The target was the molybdopterin synthase sulfur carrier subunit from Bacteroidota.

Target sequence: MGINVLLFGQVADITGKDILKIPVVKNTNELNQLLEKTYPALKSIKYSIAVNKKVIQENTALHNEDTVAILPPFSGG

Starting nanobody, numbered sequentially along the chain: QLQLVESGGGLVQAGGSMRLSCAASRNITDYLKGWHRQAPGKQRELVAKIFKWLILYADSVKGRFTISRDNTKNTVYLQMNSLKVEDTAVYYCAALSPDTQVYYWGQGTQVTVSS

Computed backbone of the complex, before any changes:
């Protein structure tokens, strides 16, 4: 049970993880807060969030077993 | 215990194609699956990874390689087109459990691209 969070590039480097399973949170704002609390270095970089294949532009609801990708601001790493 | 077995490697001329397969001993639907490679004297590097509908490629293979899977057969594939000499490496299948954070690796299959 939970949300699958895929981590790429600089985000994966900072966290030391390629994928996380975290407890269900209500929306992407809460996901951001949880991730930045867990990995404070994420606060200093820009990243995009994709939910179920779609890069989101605004706070988006999350449900159990959703897949989220945390994409770094550039591919160089 | 999860076992991964690669197949499909061998010798191919530059410009050619090859398809690698990786058979898992049990269901890997919910694993982060991928292909890595290691050329002699170099560090192992990511080639491609897939989780559900999310796919990522290394820049060096983007547009030439395609990762796919068949969850009913517990199998991951790597289609390699327009092969170059620099693609020569041992290719490893990998699966990562998000629940346990345990990585599983296959034994590797040699891919040799001749000019």
């Amino acid at each position: 049970m939970g949300i699958n969070v895929l981590l790429f590039g600089q985000v994966a480097d900072i966290t030391g993880k390629d994928i996380l399973k975290i407890p269900v949170v209500k929306n992407t704002n809460e996901l951001n807060q949880l991730l930045e609390k867990t990995y404070p270095a994420l606060k200093s970089i820009k990243y995009s969030i994709a939910v179920n294949k779609k890069v989101i532009q605004e706070n988006t609801a999350l449900h159990n077993e959703d897949t989220v990708a945390i994409l770094p601001p550039f591919s160089g790493g | 215990q999860l076992q991964l077995v690669e197949s499909g490697g061998g010798l191919v001329q530059a410009g050619g194609s090859m398809r690698l397969s990786c058979a898992a001993s049990r269901n890997i639907t919910d694993y982060l699956k991928g292909w890595h490679r290691q050329a002699p004297g170099k560090q192992r590097e990511l080639v491609a990874k897939i989780f559900k509908w999310l796919i990522l490629y290394a820049d060096s293979v983007k547009g030439r390689f395609t990762i796919s899977r068949d969850n009913t057969k517990n199998t991951v594939y790597l289609q390699m087109n327009s092969l170059k000499v620099e693609d020569t490496a041992v290719y490893y299948c990998a699966a990562l459990s998000p629940d346990t954070q345990v990585y599983y690796w296959g034994q590797g299959t040699q891919v040799t691209v001749s000019s």

Every structure and outcome below came from comparing computer predictions, and none was measured.

The first step, W53Y in the binder's CDR2, was predicted to be neither a gain nor a loss in binding relative to the starting design. The tryptophan had rested against the target's N52, K53 and T67, while the smaller tyrosine reached only K53. Elsewhere, the binder's K49 gained a hydrogen bond to the backbone of target L7, which may have made up the difference. The starting design remained the best so far.

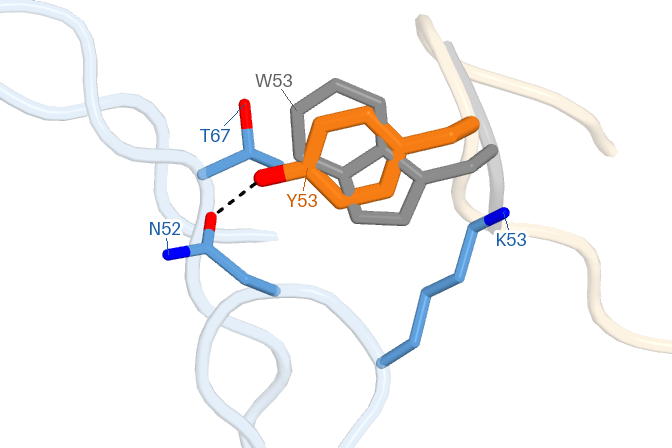
W53Y beside target N52, K53 and T67, with the old side chain in gray, the new one in orange and the target's residues in blue. Dashes in these pictures mark polar contacts in a single prediction; the text counts only contacts that most of the models share.

My guess from the modelling was that L96W, in CDR3, weakened binding. Leucine had made a hydrophobic contact with I19, on one of the target's strands, and with tryptophan there the binder could not be placed reliably. The double ring may have been too bulky for the space, and leucine stayed.

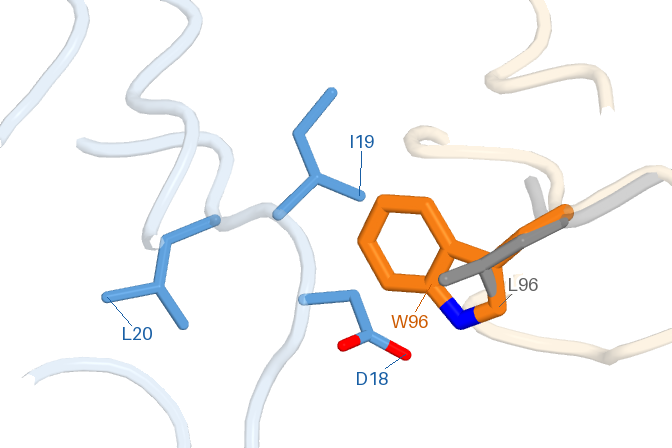
L96W, laid onto the earlier design's pose, with target D18, I19 and L20.

The F51H variant's predicted engagement with the target remained steady. In CDR2, phenylalanine had covered the target's N4, L6, I19 and T67. Histidine lost T67 but kept the others and hydrogen-bonded to N4, while the binder's D30 gained a hydrogen bond to N4 and a salt bridge with target K21. Polar contacts seem to have stood in for some hydrophobic surface, and the mutation was not kept.

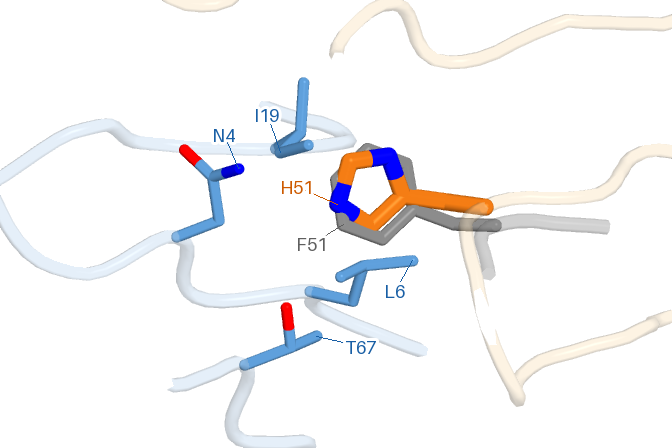
F51H with target N4, L6, I19 and T67.

The modelled interaction suffered with L32I, in CDR1. Leucine had lain against the target's D18 and I19, whereas the isoleucine variant had no dependable binding position. The two side chains are equal in size and similarly greasy, so the trouble was probably shape: isoleucine branches closer to the backbone.

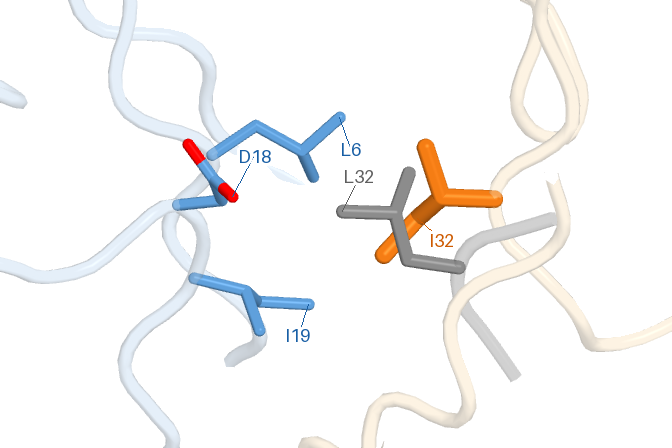
L32I with target L6, D18 and I19.

In silico, F51V was expected to lower affinity for the target. The complex became too uncertain to read contacts from, but valine is much shorter than phenylalanine. It plausibly could not span the target's N4, L6, I19 and T67, most of which the histidine ring had still reached.

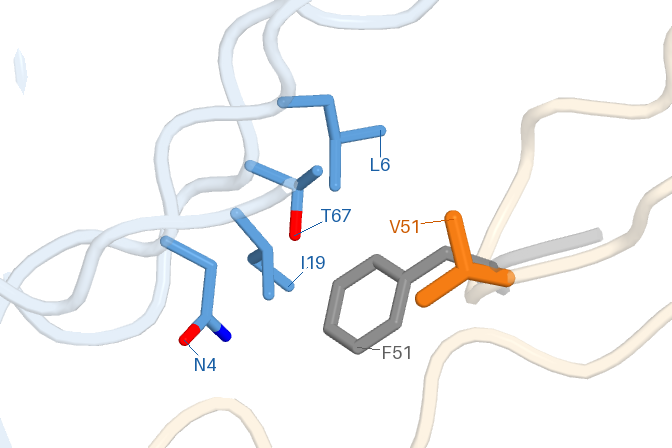
F51V with target N4, L6, I19 and T67.

In terms of predicted binding, L56I came out level with the best design so far. This CDR2 position touched the target's F8 both before and after the mutation. The same swap that had hurt at position 32 was tolerated here, which suggests that the contact with F8 was less particular about shape. With nothing gained, leucine was retained.

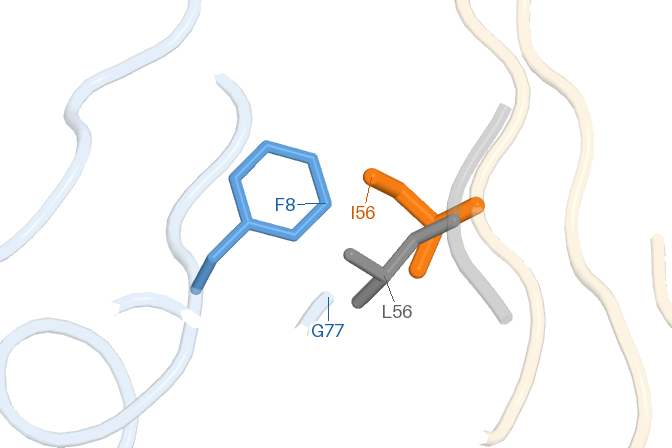
L56I with target F8 and G77.

My reading of the prediction for L96F was that it weakened binding. Where leucine had sat against the target's I19, phenylalanine left the binder without a trustworthy placement. Together with the tryptophan result, this suggested that position 96 had little room for a large aromatic ring.

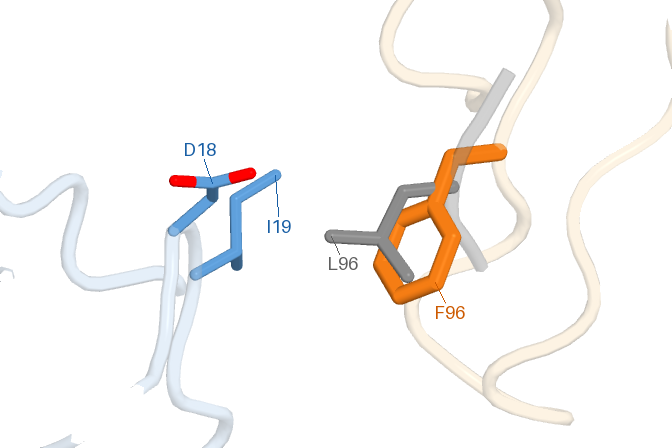
L96F with target D18 and I19.

The F51R variant's computed engagement with the target faded sharply, and no convincing arrangement of the complex emerged. Arginine would have brought a long, charged side chain to the spot where phenylalanine covered the target's hydrophobic L6 and I19. Burying a charge without a partner is costly, which could explain why arginine fared so much worse than the mostly neutral histidine.

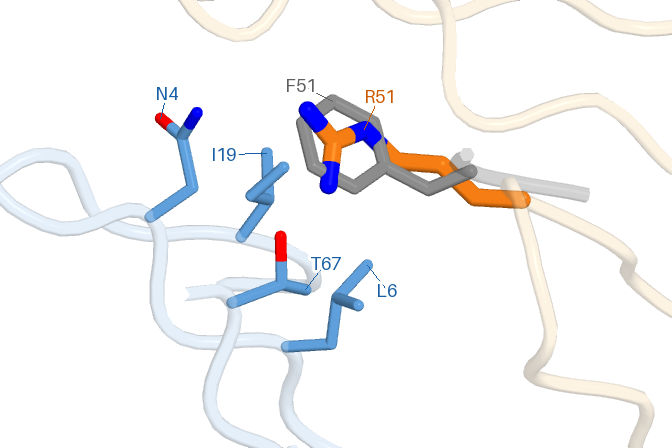
F51R with target N4, L6, I19 and T67.

The predicted interaction was essentially unaffected by W53E. Glutamate gave up the tryptophan's contacts with target N52 and T67, but stayed against target K53 and formed a backbone hydrogen bond with it. The binder's K49 also bonded to the backbone of target L7, and its L54 and Y103 settled against target K53 and D18, respectively. These additions may have offset the missing ring, but the design kept tryptophan.

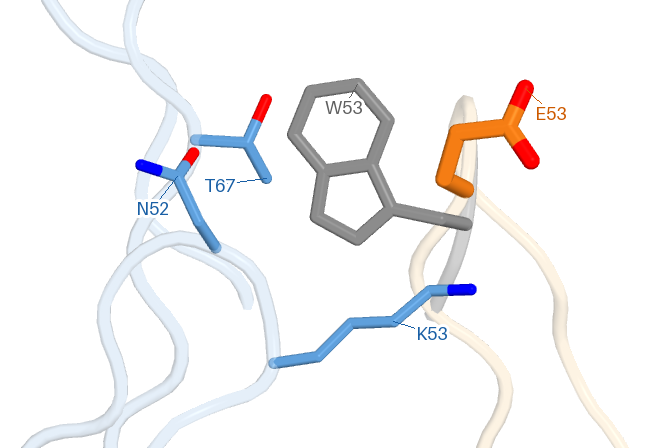
W53E with target N52, K53 and T67.

By computation, P98D in CDR3 was expected to reduce affinity. Proline had leaned on the target's I19, and the aspartate variant's position on the target was unclear. The mutation put a charge next to a hydrophobic side chain and removed proline's restraint on the loop, and either could have contributed.

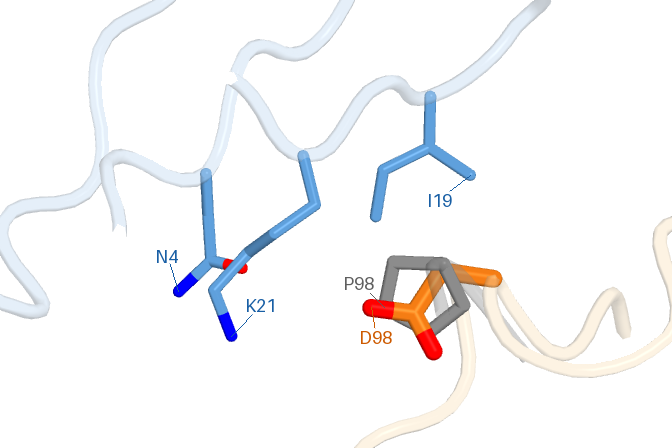
P98D with target N4, I19 and K21.

For modelled binding, L96V was neither an advance nor a setback. The shorter valine only grazed the target's I19, against which leucine had packed. Loosening that contact apparently cost little, so position 96 seemed more sensitive to excess bulk than to a small gap. Valine was not carried forward.

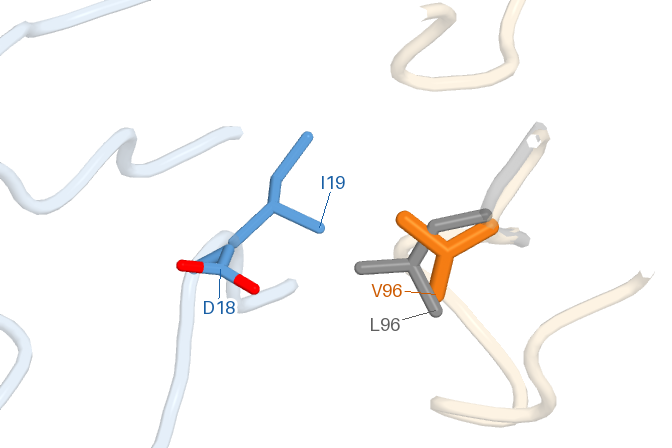
L96V with target D18 and I19.

Going by the prediction, my guess was that L96H left binding about the same. Histidine preserved the contact with target I19, and it also touched and hydrogen-bonded to D18. Its ring is smaller and more polar than those of phenylalanine and tryptophan, which may be why it fitted. The extra bond brought no clear benefit, and the starting design was still the best so far.

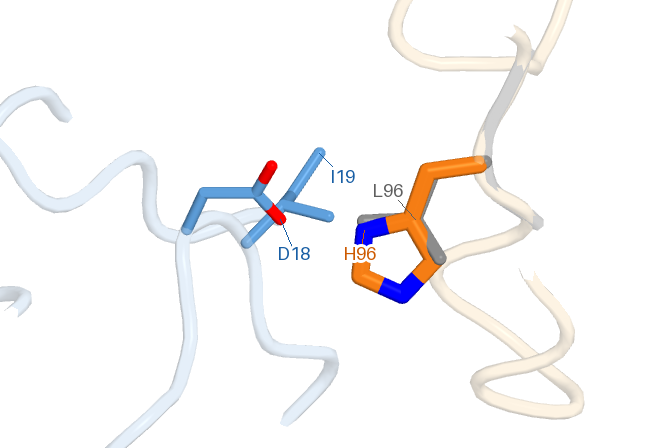
L96H with target D18 and I19.

With K52D, in CDR2, predicted engagement with the target intensified greatly. Lysine had hardly reached the target's N4 and T67, whereas aspartate sat against T67 and hydrogen-bonded to it. Next door, the binder's W53 gained a hydrogen bond to the backbone of T67, although the salt bridge between binder D99 and target K21 was lost.

A short hydrogen-bond acceptor probably suited the threonine better than a long, flexible lysine did, and it may have helped the loop seat against that strand. The K52D variant became the best design so far.

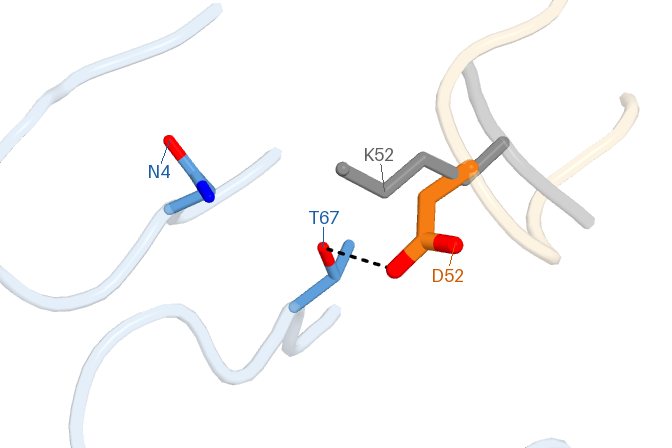
K52D with target N4 and T67.

The computed interaction benefited when Y103R was added to that design. In CDR3, tyrosine had offered a hydrogen bond to the target's D18, and arginine replaced it with a salt bridge. Here the positive charge had an acidic partner, which likely explains why a residue that did so poorly at position 51 helped at 103. Y103R was carried forward alongside K52D.

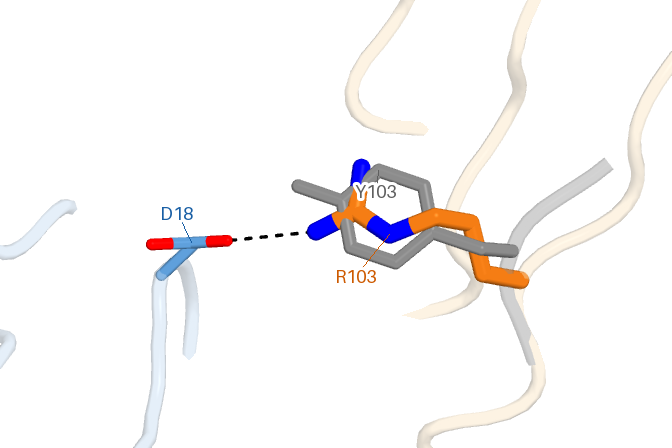
Y103R with target D18.

In silico, K49N was expected to lower affinity relative to the best design so far. This CDR2 lysine had formed a salt bridge with target D18 in the starting design, but by this step its contact was with target F8. Asparagine made no lasting contact with the target, presumably because it lacked the long carbon chain that let lysine lie against the ring. The mutation also ended a close approach between the like charges of binder D30 and target E65, but that did not rescue it, and lysine stayed.

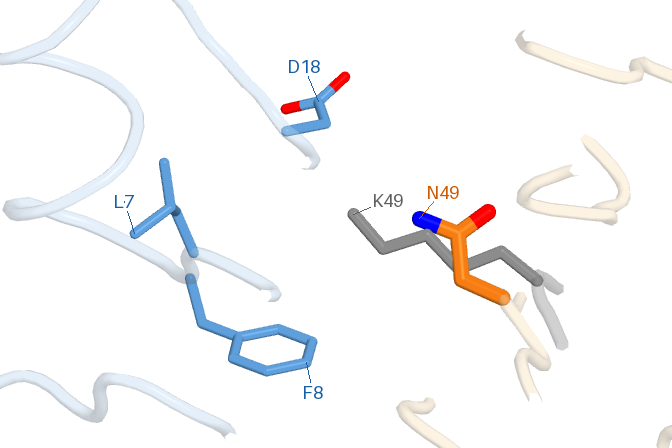
K49N with target L7, F8 and D18.

In terms of predicted binding, P98I was a large step backward. Proline had still been resting on the target's I19, and the isoleucine variant gave no reliable picture of the complex. Since a hydrophobic replacement had now failed as well as a charged one, proline's compact shape or its hold on the CDR3 backbone probably mattered more than greasiness alone.

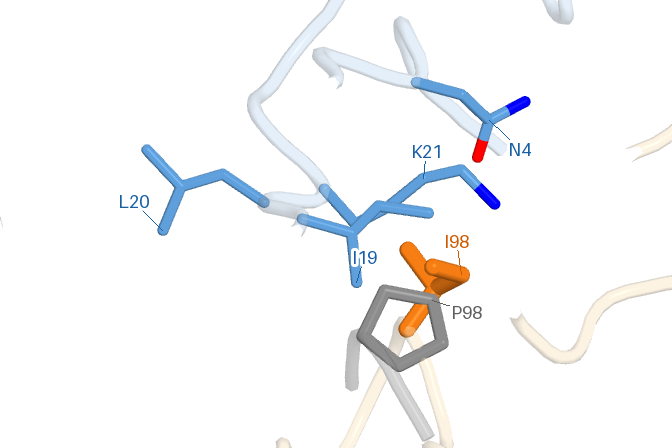
P98I, laid onto the earlier design's pose, with target N4, I19, L20 and K21.

My expectation from the modelling was that L54V, in CDR2, strengthened binding. Leucine had touched the target's L6, F8 and A69. Valine kept L6 and F8 and let go of A69, while the binder's W53 picked up a contact with target V68. Trimming one side chain may have let its large neighbor settle closer to the target. L54V joined K52D and Y103R in the best design so far.

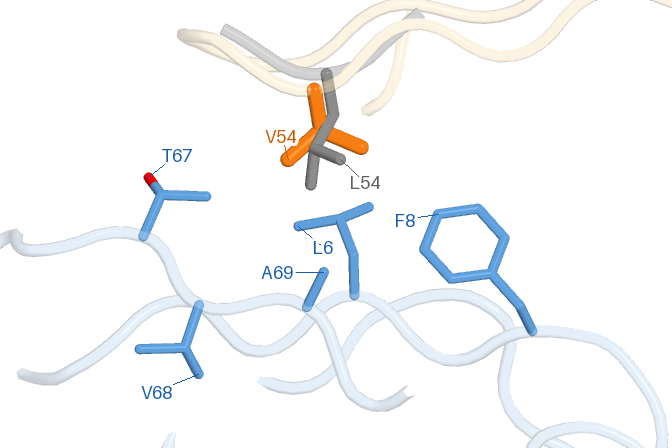
L54V with target L6, F8, T67, V68 and A69.

The Q101I variant's engagement with the target was predicted to fade. In CDR3, glutamine had lain against the target's K17 and hydrogen-bonded to the backbone of I19. Isoleucine kept the K17 contact, but its side chain has no polar group and the bond disappeared. That loss was the likeliest cause, and glutamine was retained.

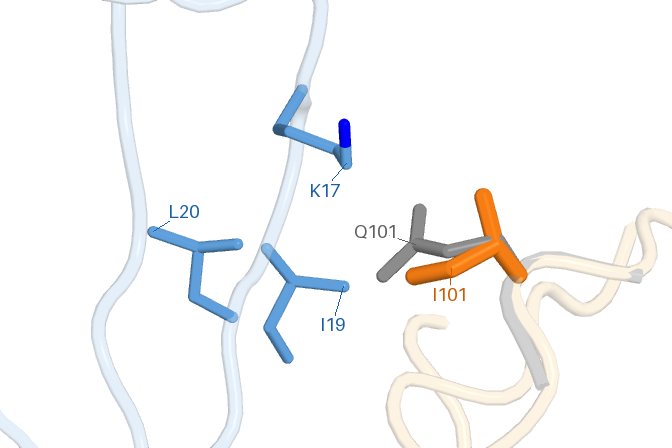
Q101I with target K17, I19 and L20.

The modelled interaction was largely unaffected by D99Q. The binder's D99 had lost its salt bridge with target K21 when K52D came in, and by now it only brushed that lysine, as did glutamine. Removing the charge probably had little left to disrupt, and the mutation was not adopted.

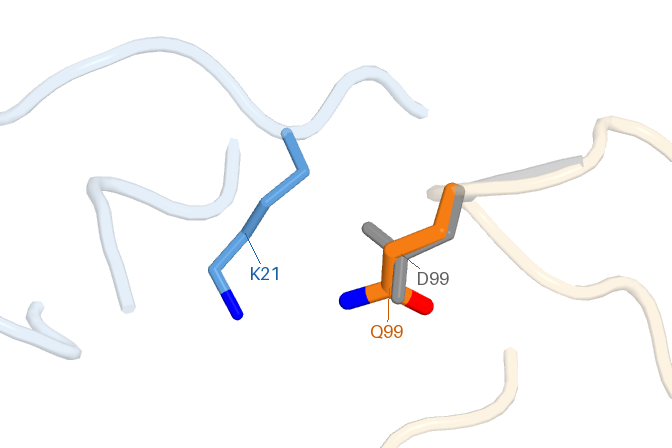
D99Q with target K21.

The best design overall carried K52D, L54V and Y103R. It ranked far above the starting design, and its interface was predicted with confidence.

Its sequence: QLQLVESGGGLVQAGGSMRLSCAASRNITDYLKGWHRQAPGKQRELVAKIFDWVILYADSVKGRFTISRDNTKNTVYLQMNSLKVEDTAVYYCAALSPDTQVRYWGQGTQVTVSS

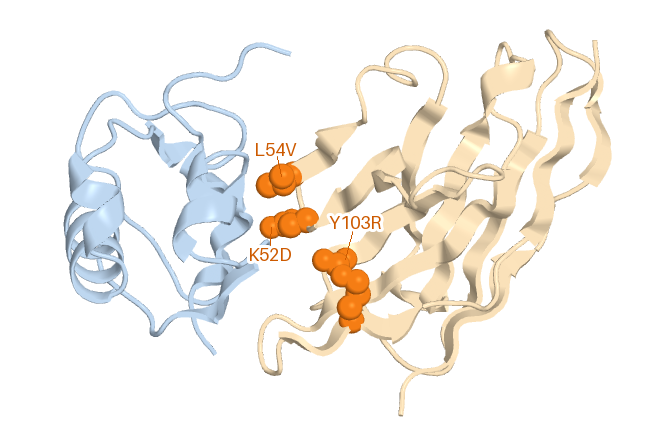
The whole final complex, with the target in pale blue, the binder in pale orange and the side chains changed by K52D, L54V and Y103R as orange spheres.

Taken together, the predictions favored a binder that covered the target's hydrophobic L6, F8 and I19 with side chains of the proper shape. In CDR2, that meant an uncharged ring at 51, either phenylalanine or histidine, and valine over leucine at 54. The target's F8 was also met by the long lysine at binder position 49 and by leucine or isoleucine at 56. Around target I19, the predictions favored leucine at binder position 32, proline at 98 and a modestly sized residue at 96, where leucine, valine and histidine did about equally well.

Around that patch, they favored polar groups with a definite partner: the binder's D52 with target T67, its R103 with target D18, and its Q101 with the backbone of target I19. The binder's W53 spread across target A50 through K53, T67 and V68 in the final design, although tyrosine and glutamate had been tolerated there before its neighbors changed. Binder position 99 appeared to contribute little by the end.

The changes to avoid in the binder, by these predictions, were tryptophan or phenylalanine at 96, isoleucine at 32, valine and especially arginine at 51, the shorter asparagine at 49, giving up the hydrogen bond at 101, and replacing the proline at 98.